# Designing a minibinder against shikimate kinase

Shikimate kinase works on highly polar substrates, and this site on the enzyme from Alphaproteobacteria mixes charged side chains and exposed loop backbone with hydrophobic patches. A binder has to cover the greasy surface without stranding the polar groups beside it.

Target sequence: MRRLKKTVVMVGMMGAGKTAVGTAVARSLAVPFLDSDEEIVKAAQRSIAEIFERDGEPFFRARETEVLARLLRGTPCILSTGGGAFLAETNRRLVQEAGVSVWLRADLDLLWQRVRHKTTRPLLRTGNPRETLRQLYEARVPLYSLADIVVDSAADLSIDEMAAKVVAALSARPDVLEEE

Starting 94-residue binder: DEEDEDERLIEEAYREIEKLFKEKSLSPEELRREAYRIFRRVFEALKRRPGAKENAFEFFSFLSERLGPRVAFFLVELERLFDDDDDDDDRRRR

The two are predicted to dock like this:
């Protein structure tokens, strides 16, 4: 039986499948799945919107770092992070020191297929969502690439197939996942 | 119908935010609070409808194009909508 020795931190763009794949990995390894944004909400006893409205983004990011540090010190789990968490150098160092990061990498075209409208009835005709996604992608991908492990997503891979790829990558690291 | 009403809501929200950013008498904190209040109203309306995450992304794109980095807080909520398994592969999980 396998034993997880370090918390696995899932990072990646919106639409990459962090929660779905992370949940499947956690089930496969018989460990908890946690969401850092939900943990921030629980600790603050306020919604994300209320935190931003009341206290602003710097306060939210400080809470994010505090929650991440606490979760990394706890029992090993699979942790999904918001898209912005891994962008901060402080947070990357916390993960480097106490866990392992997995970037669920999806190319821009795949992400676009997952976030775009599937219908012909757009609410706003003047937006440029494809360019917005490209800008986010180009700004974030260099930082996500600093993750310890990269696992590629593809349109023809199921959630369970993606989870198996993550587990296989973790198995290659005895300091992260111990065979028993 | 409900889609026409949502479109009017979003257009109205955009005009309110645009007017808000032209208001010189508001502190940055007041401006942030009023913008968040408008976003929450729109965000909650969009979440009740099919295509919620795509609609929210289009709204984010529309606002970011005009307001730049001031909409960063909306991105956190938007990413949470996309942070799960609701692509076409959802059927494979069931």
């Amino acid at each position: 039986m396998r034993r997880l020795k370090k918390t696995v931190v899932m990072v990646g763009m919106m639409g990459a499948g962090k929660t779905a794949v992370g949940t499947a990995v956690a089930r496969s390894l018989a460990v908890p799945f946690l969401d850092s944004d939900e943990e921030i909400v629980k600790a603050a006893q306020r919604s994300i919107a209320e935190i931003f409205e009341r206290d602003g983004e710097p306060f939210f990011r400080a809470r994010e770092t505090e929650v991440l540090a606490r979760l990394l010190r706890g029992t090993p789990c699979i942790l999904s992070t918001g898209g912005g968490a891994f962008l901060a150098e402080t947070n990357r160092r916390l993960v480097q020191e106490a866990g392992v990061s997995v970037w669920l990498r999806a190319d821009l075209d795949l992400l676009w297929q997952r976030v775009r409208h599937k219908t012909t009835r757009p609410l706003l005709r003047t937006g440029n969502p494809r360019e917005t996604l490209r800008q986010l992608y180009e700004a974030r991908v260099p930082l996500y690439s600093l993750a310890d492990i990269v696992v590629d997503s593809a349109a023809d891979l199921s959630i369970d197939e993606m989870a198996a790829k993550v587990v296989a990558a973790l198995s290659a690291r005895p300091d992260v996942l111990e065979e028993e | 119908d409900e889609e026409d009403e949502d479109e009017r809501l979003i257009e109205e929200a955009y005009r309110e935010i645009e007017k808000l950013f032209k208001e010189k008498s508001l502190s940055p904190e007041e401006l942030r609070r009023e913008a968040y209040r408008i976003f929450r109203r729109v965000f909650e309306a969009l979440k009740r409808r099919p295509g919620a995450k795509e609609n929210a992304f289009e709204f984010f794109s529309f606002l970011s194009e005009r307001l730049g980095p001031r909409v960063a807080f909306f991105l956190v909520e938007l990413e949470r909508l996309f942070d799960d398994d609701d692509d076409d592969d959802d059927r494979r999980r069931r």

All structures and binding effects here, however plausible, are computed rather than measured. Each mutant is built on and compared with the reference, the best design so far. Residues belong to the binder unless marked as the target's.

## 1. D6→Y, Y36→H

D6 in helix 1 grazes target L123, and Y36 in helix 2 rests on target F52 and E53. This mutant is predicted to bind about as strongly as the reference, which stays. Y6 packs on target L123, while H36 trades target F52 for a hydrogen bond to the target's A49 backbone. Gains and losses may cancel.

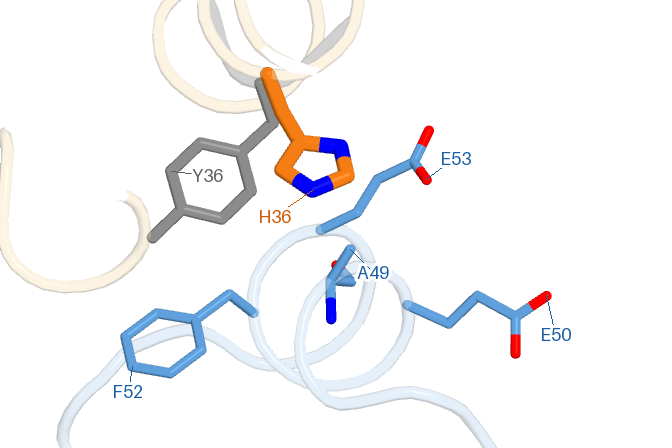
Y36→H near target A49, F52 and E53, with the old side chain gray, the new one orange and target residues blue. Throughout, dashed lines are the polar contacts of just the one model drawn; the discussion ignores those that don't recur across predictions.

## 2. G51→L, L75→V, D89→E

Loop residue G51 brushes target H117. In helix 4, L75 lies against target L136 and D89 has no steady partner. The changes are predicted to hurt and are discarded. L51 reaches target T119 and V75 keeps target L136, but N55 and E58 lose contacts with target H117. Replacing a flexible glycine may disturb the start of helix 3.

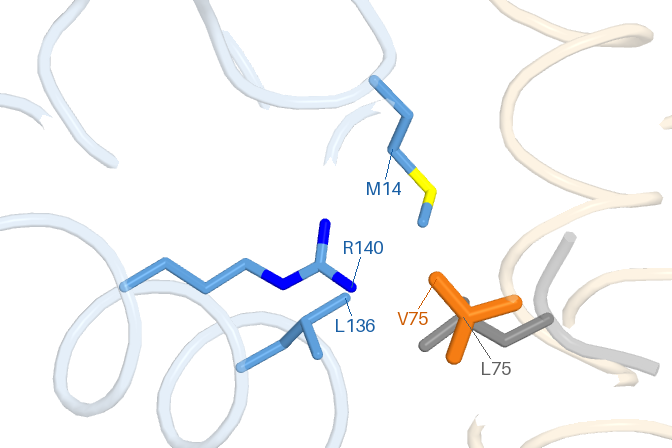
L75→V near target M14, L136 and R140.

## 3. F60→T, S61→N, D83→N

In helix 3, F60 packs on target T132, and S61 hydrogen-bonds to target T132 and the N128 backbone. D83 forms a salt bridge with target K18. This mutant is modelled as far looser than the reference and is set aside. No reliable complex emerges. Losing an aromatic ring, crowding position 61 or removing the charge could each be responsible.

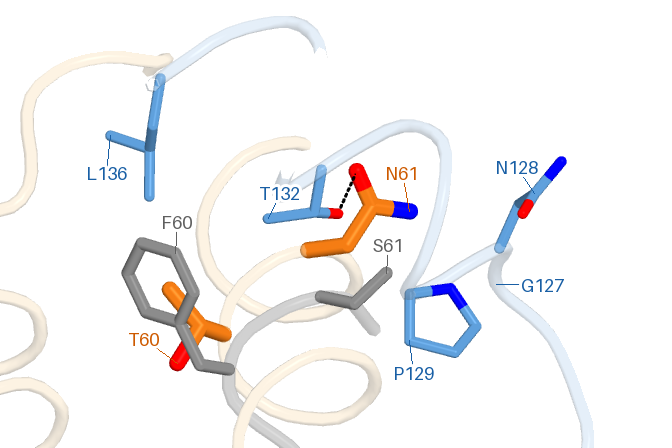
S61→N and F60→T near target N128, P129 and T132.

## 4. D90→Y

D90, late in helix 4, makes no lasting target contact. The mutant is a keeper, predicted to bind better, and becomes the reference. Y90 packs on target I159, although F59 loses target L124. The ring likely covers hydrophobic surface that a short carboxylate cannot use.

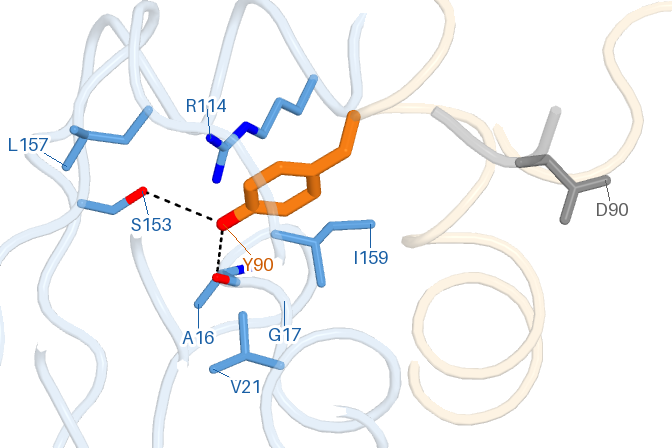
D90→Y near target R114, L157 and I159, with the old binder laid onto the new pose.

## 5. E54→F, E79→D, R80→G

E54 lies against target R116 and H117. E79 pairs with target R140 and hydrogen-bonds to the target's G83 backbone, while R80 pairs with target E38. The mutant is expected to bind far less strongly and is dropped. Its pose is too uncertain to read. A shorter acid may miss its partners, and glycine both removes a charge and tends to destabilize helices.

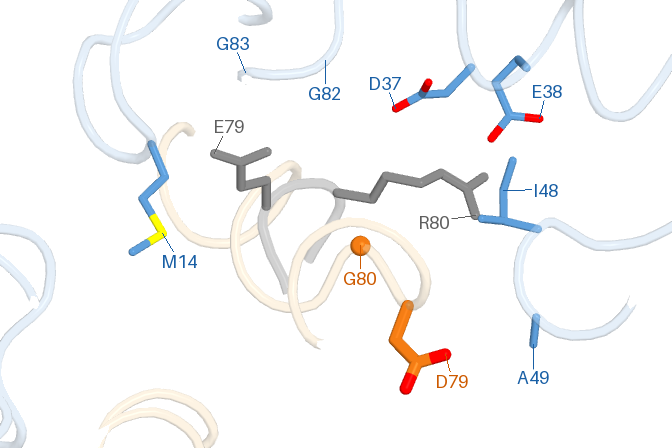
E79→D and R80→G near target M14, E38 and G83, with the mutant laid onto the earlier design's pose.

## 6. S61→W, R66→Q, R80→N

S61 sits against target P129 and T132, R66 skims target T126, and R80 contacts target D37, E38 and I48. The changes seem to hurt predicted binding badly, so the reference stands. No dependable pose results. Tryptophan may be too large here, and asparagine cannot form arginine's salt bridge.

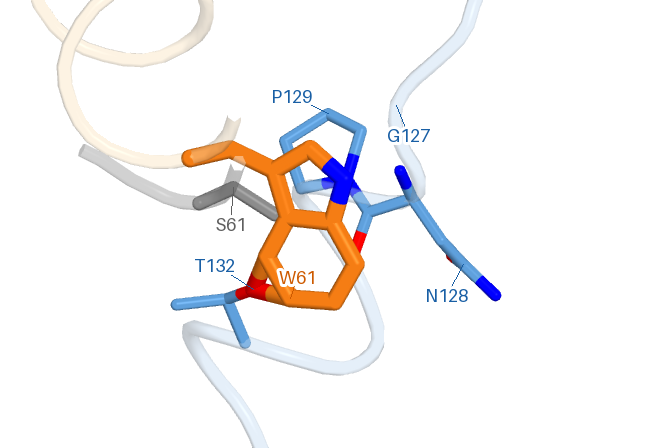
S61→W near target N128, P129 and T132.

## 7. Y36→W, E79→D, D83→H

Y36 contacts target A49 and E53, while E79 and D83 pair with target R140 and K18. This combination is predicted to be much looser than the reference and is not kept. The complex cannot be modelled with confidence. Both acids are also changed in earlier large losses, which suggests they matter, though neither is tested alone.

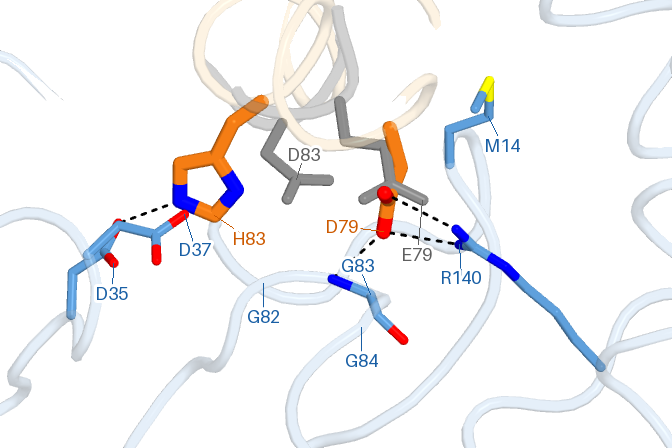
E79→D and D83→H near target M14, G83 and R140.

## 8. R15→E, F73→M

R15 in helix 1 has no regular partner, and F73 in helix 4 packs on target F52. The prediction is roughly no gain and no loss, and the reference stays. E15 barely reaches target R125. M73 keeps target F52, suggesting that a flexible hydrophobic chain can replace the ring.

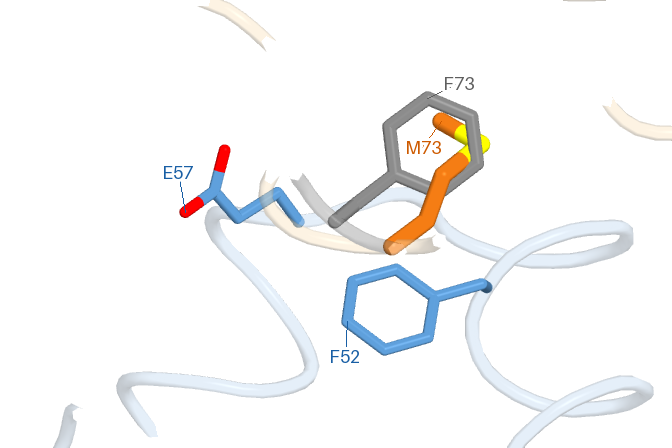
F73→M beside target F52 and E57.

## 9. S64→F, D86→E

S64 in helix 3 grazes target T132, and D86 lightly touches target G17, K18 and A20. The mutant is predicted to bind more strongly and becomes the reference. F64 spreads over target T132, Q135 and L136. E86 hydrogen-bonds to the backbone of target T19 and A20, plausibly because its extra methylene provides the reach. Either mutation could supply the gain.

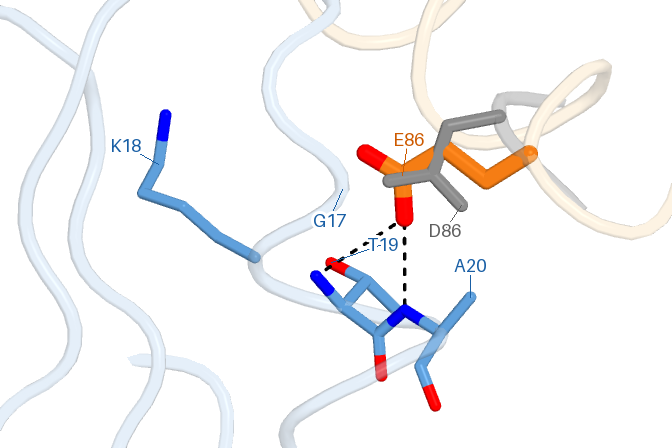
D86→E beside target G17, K18, T19 and A20.

## 10. F73→Y, L78→R

F73 now packs on target F52, E57 and F60, and L78 just touches target M14. The changes are predicted to hurt severely and are discarded. No trustworthy pose is found. Both bring polar groups toward hydrophobic surface, where burying them is probably costly.

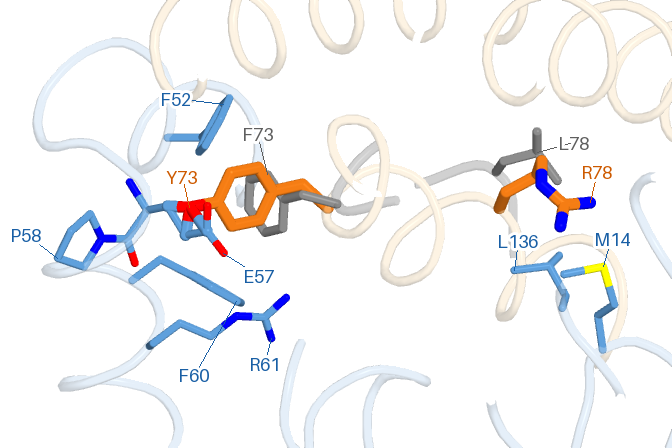
F73→Y and L78→R near target M14, F52 and F60.

## 11. D1→W, Y36→I, N55→L

D1 is free of the target, Y36 rests on target F52 and E53, and N55 hydrogen-bonds to target H117. This mutant is computed to be far looser than the reference, which stays. W1 finds no partner, I36 keeps the same neighbors, and L55 touches target H117 without the hydrogen bond. The contacts do not explain so large a drop.

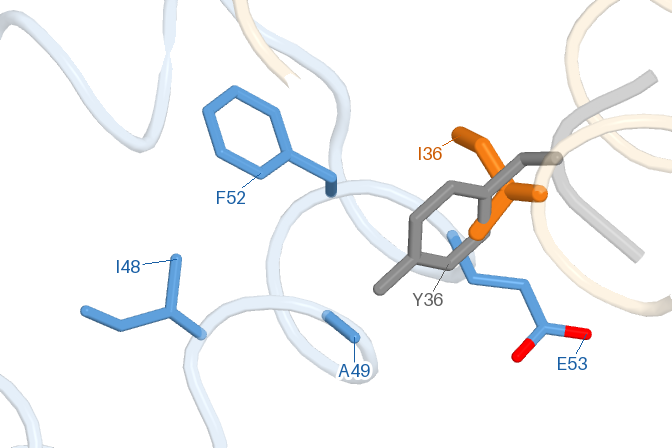
Y36→I near target A49, F52 and E53.

## 12. D6→N, R92→Q

Neither D6 nor R92, near opposite ends of the binder, holds a steady target contact. Predicted binding shows no real gain or loss, so neither mutation is kept. N6 stays free and Q92 only brushes target K118. Both positions are probably too peripheral to matter much.

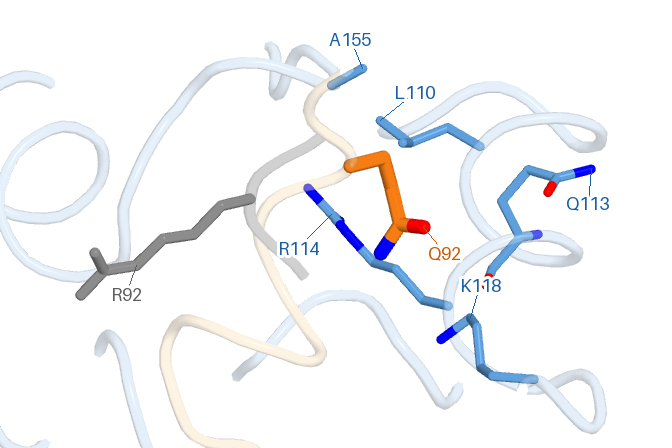
R92→Q near target R114 and K118.

## 13. F62→I, R91→W

F62 skims target T126 and G127, and R91 skims target I159. The mutant is expected to bind about as strongly, leaving the reference unchanged. I62 packs on target L124 and G127, and W91 on target R114 and I159. Contacts lost by Y14 and E58 may offset these.

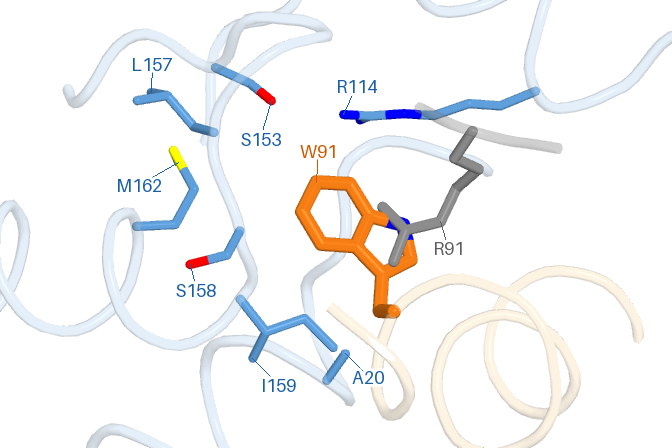
R91→W near target R114 and I159, with the old binder laid onto the new pose.

## 14. S61→A, F73→M, D87→L

S61 now only packs on target P129 and T132. F73 contacts target F52, E57 and F60, and D87 grazes target A20 and I159. The changes seem to help predicted binding, and all enter the reference. A61 keeps serine's neighbors, M73 holds target F52 and E57, and L87 packs on target T19 and T23. Since F73→M is part of neutral mutant 8, the helix-favoring alanine or the new leucine packing is the likelier source.

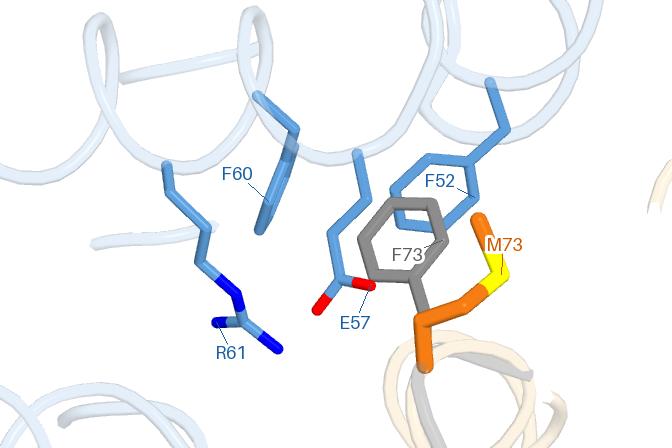
F73→M near target F52, E57 and F60.

## 15. R15→E, N55→L, E77→L

R15 has no steady partner, N55 now lies on target L124, and E77 on target I48 and A49. This mutant is modelled as looser than the reference and is set aside. E15 grazes target R125 and L77 keeps its neighbors. L55 shifts to target H117, while E7 and E58 lose target L123 and L124, so the modelled hold on this loop may weaken.

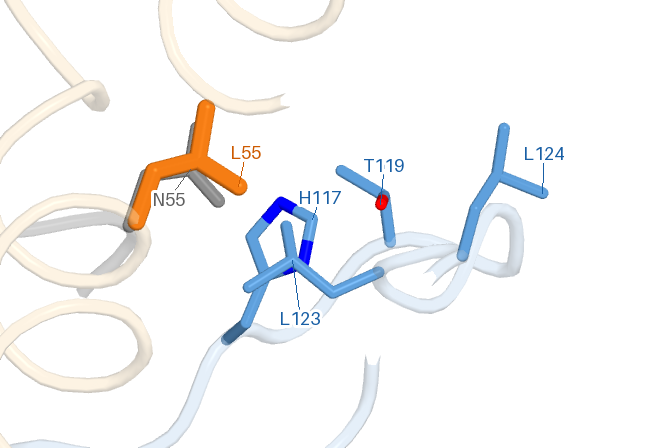
N55→L near target H117, L123 and L124.

## 16. Y14→M, N55→L, R91→E

Y14 hydrogen-bonds to the target's L123 backbone and, like N55, packs on target L124. R91 brushes target T23. The mutant is a drop, predicted to bind worse. M14 of the binder touches target L123 and T126 without a hydrogen bond, L55 meets target H117 and L123, and E91 has no partner. N55→L accompanies a loss every time it appears, making it a suspect, although it is never isolated.

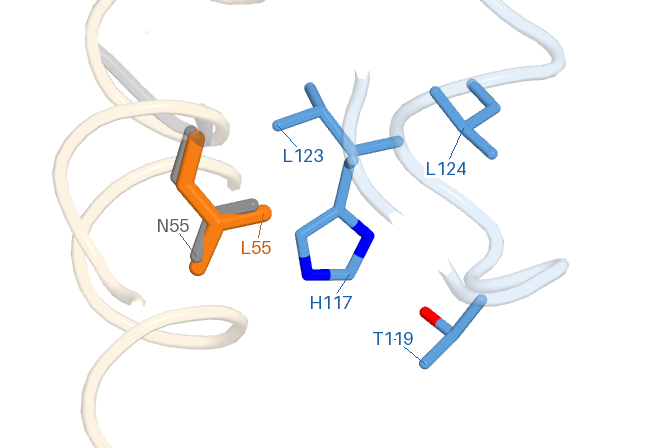
N55→L with target H117, T119, L123 and L124.

## What this target wants

The best design is mutant 14, carrying S61→A, S64→F, F73→M, D86→E, D87→L and D90→Y. It is predicted to bind far better than the start, with a confidently modelled interface.

Final sequence: DEEDEDERLIEEAYREIEKLFKEKSLSPEELRREAYRIFRRVFEALKRRPGAKENAFEFFAFLFERLGPRVAMFLVELERLFDDDELDDYRRRR

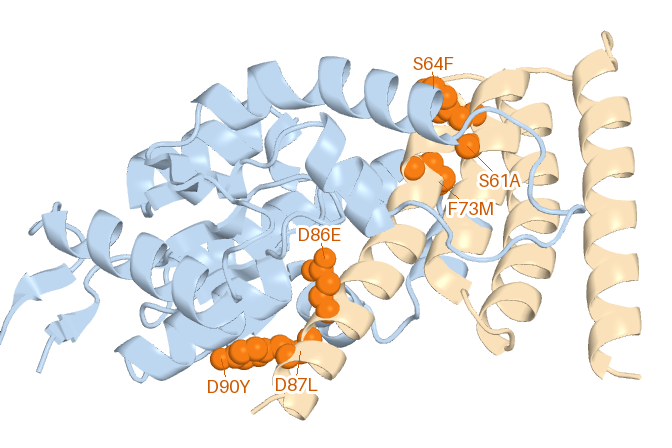
The final complex, with the target pale blue, the binder pale orange and side chains that differ from the start as orange spheres.

The predictions favor hydrophobic packing from helices 3 and 4. F57 and F82 cover target M14 and V115, F60 and F64 meet target T132, and V76 and position 73 (methionine or phenylalanine) meet target F52. Position 61 appears to need a small side chain. L87 extends the interface to target T23, and Y90, the only gain traced to a single mutation, reaches target I159.

They also favor keeping the polar anchors: E79 with target R140, R80 with target D35, D83 with target T19, and E86 with the target's G17 backbone.

Changes to avoid include shortening E79, replacing R80 or D83, enlarging position 61, putting leucine at 55, and adding polar groups at 73 and 78. Each comes with predicted losses, though always alongside other mutations.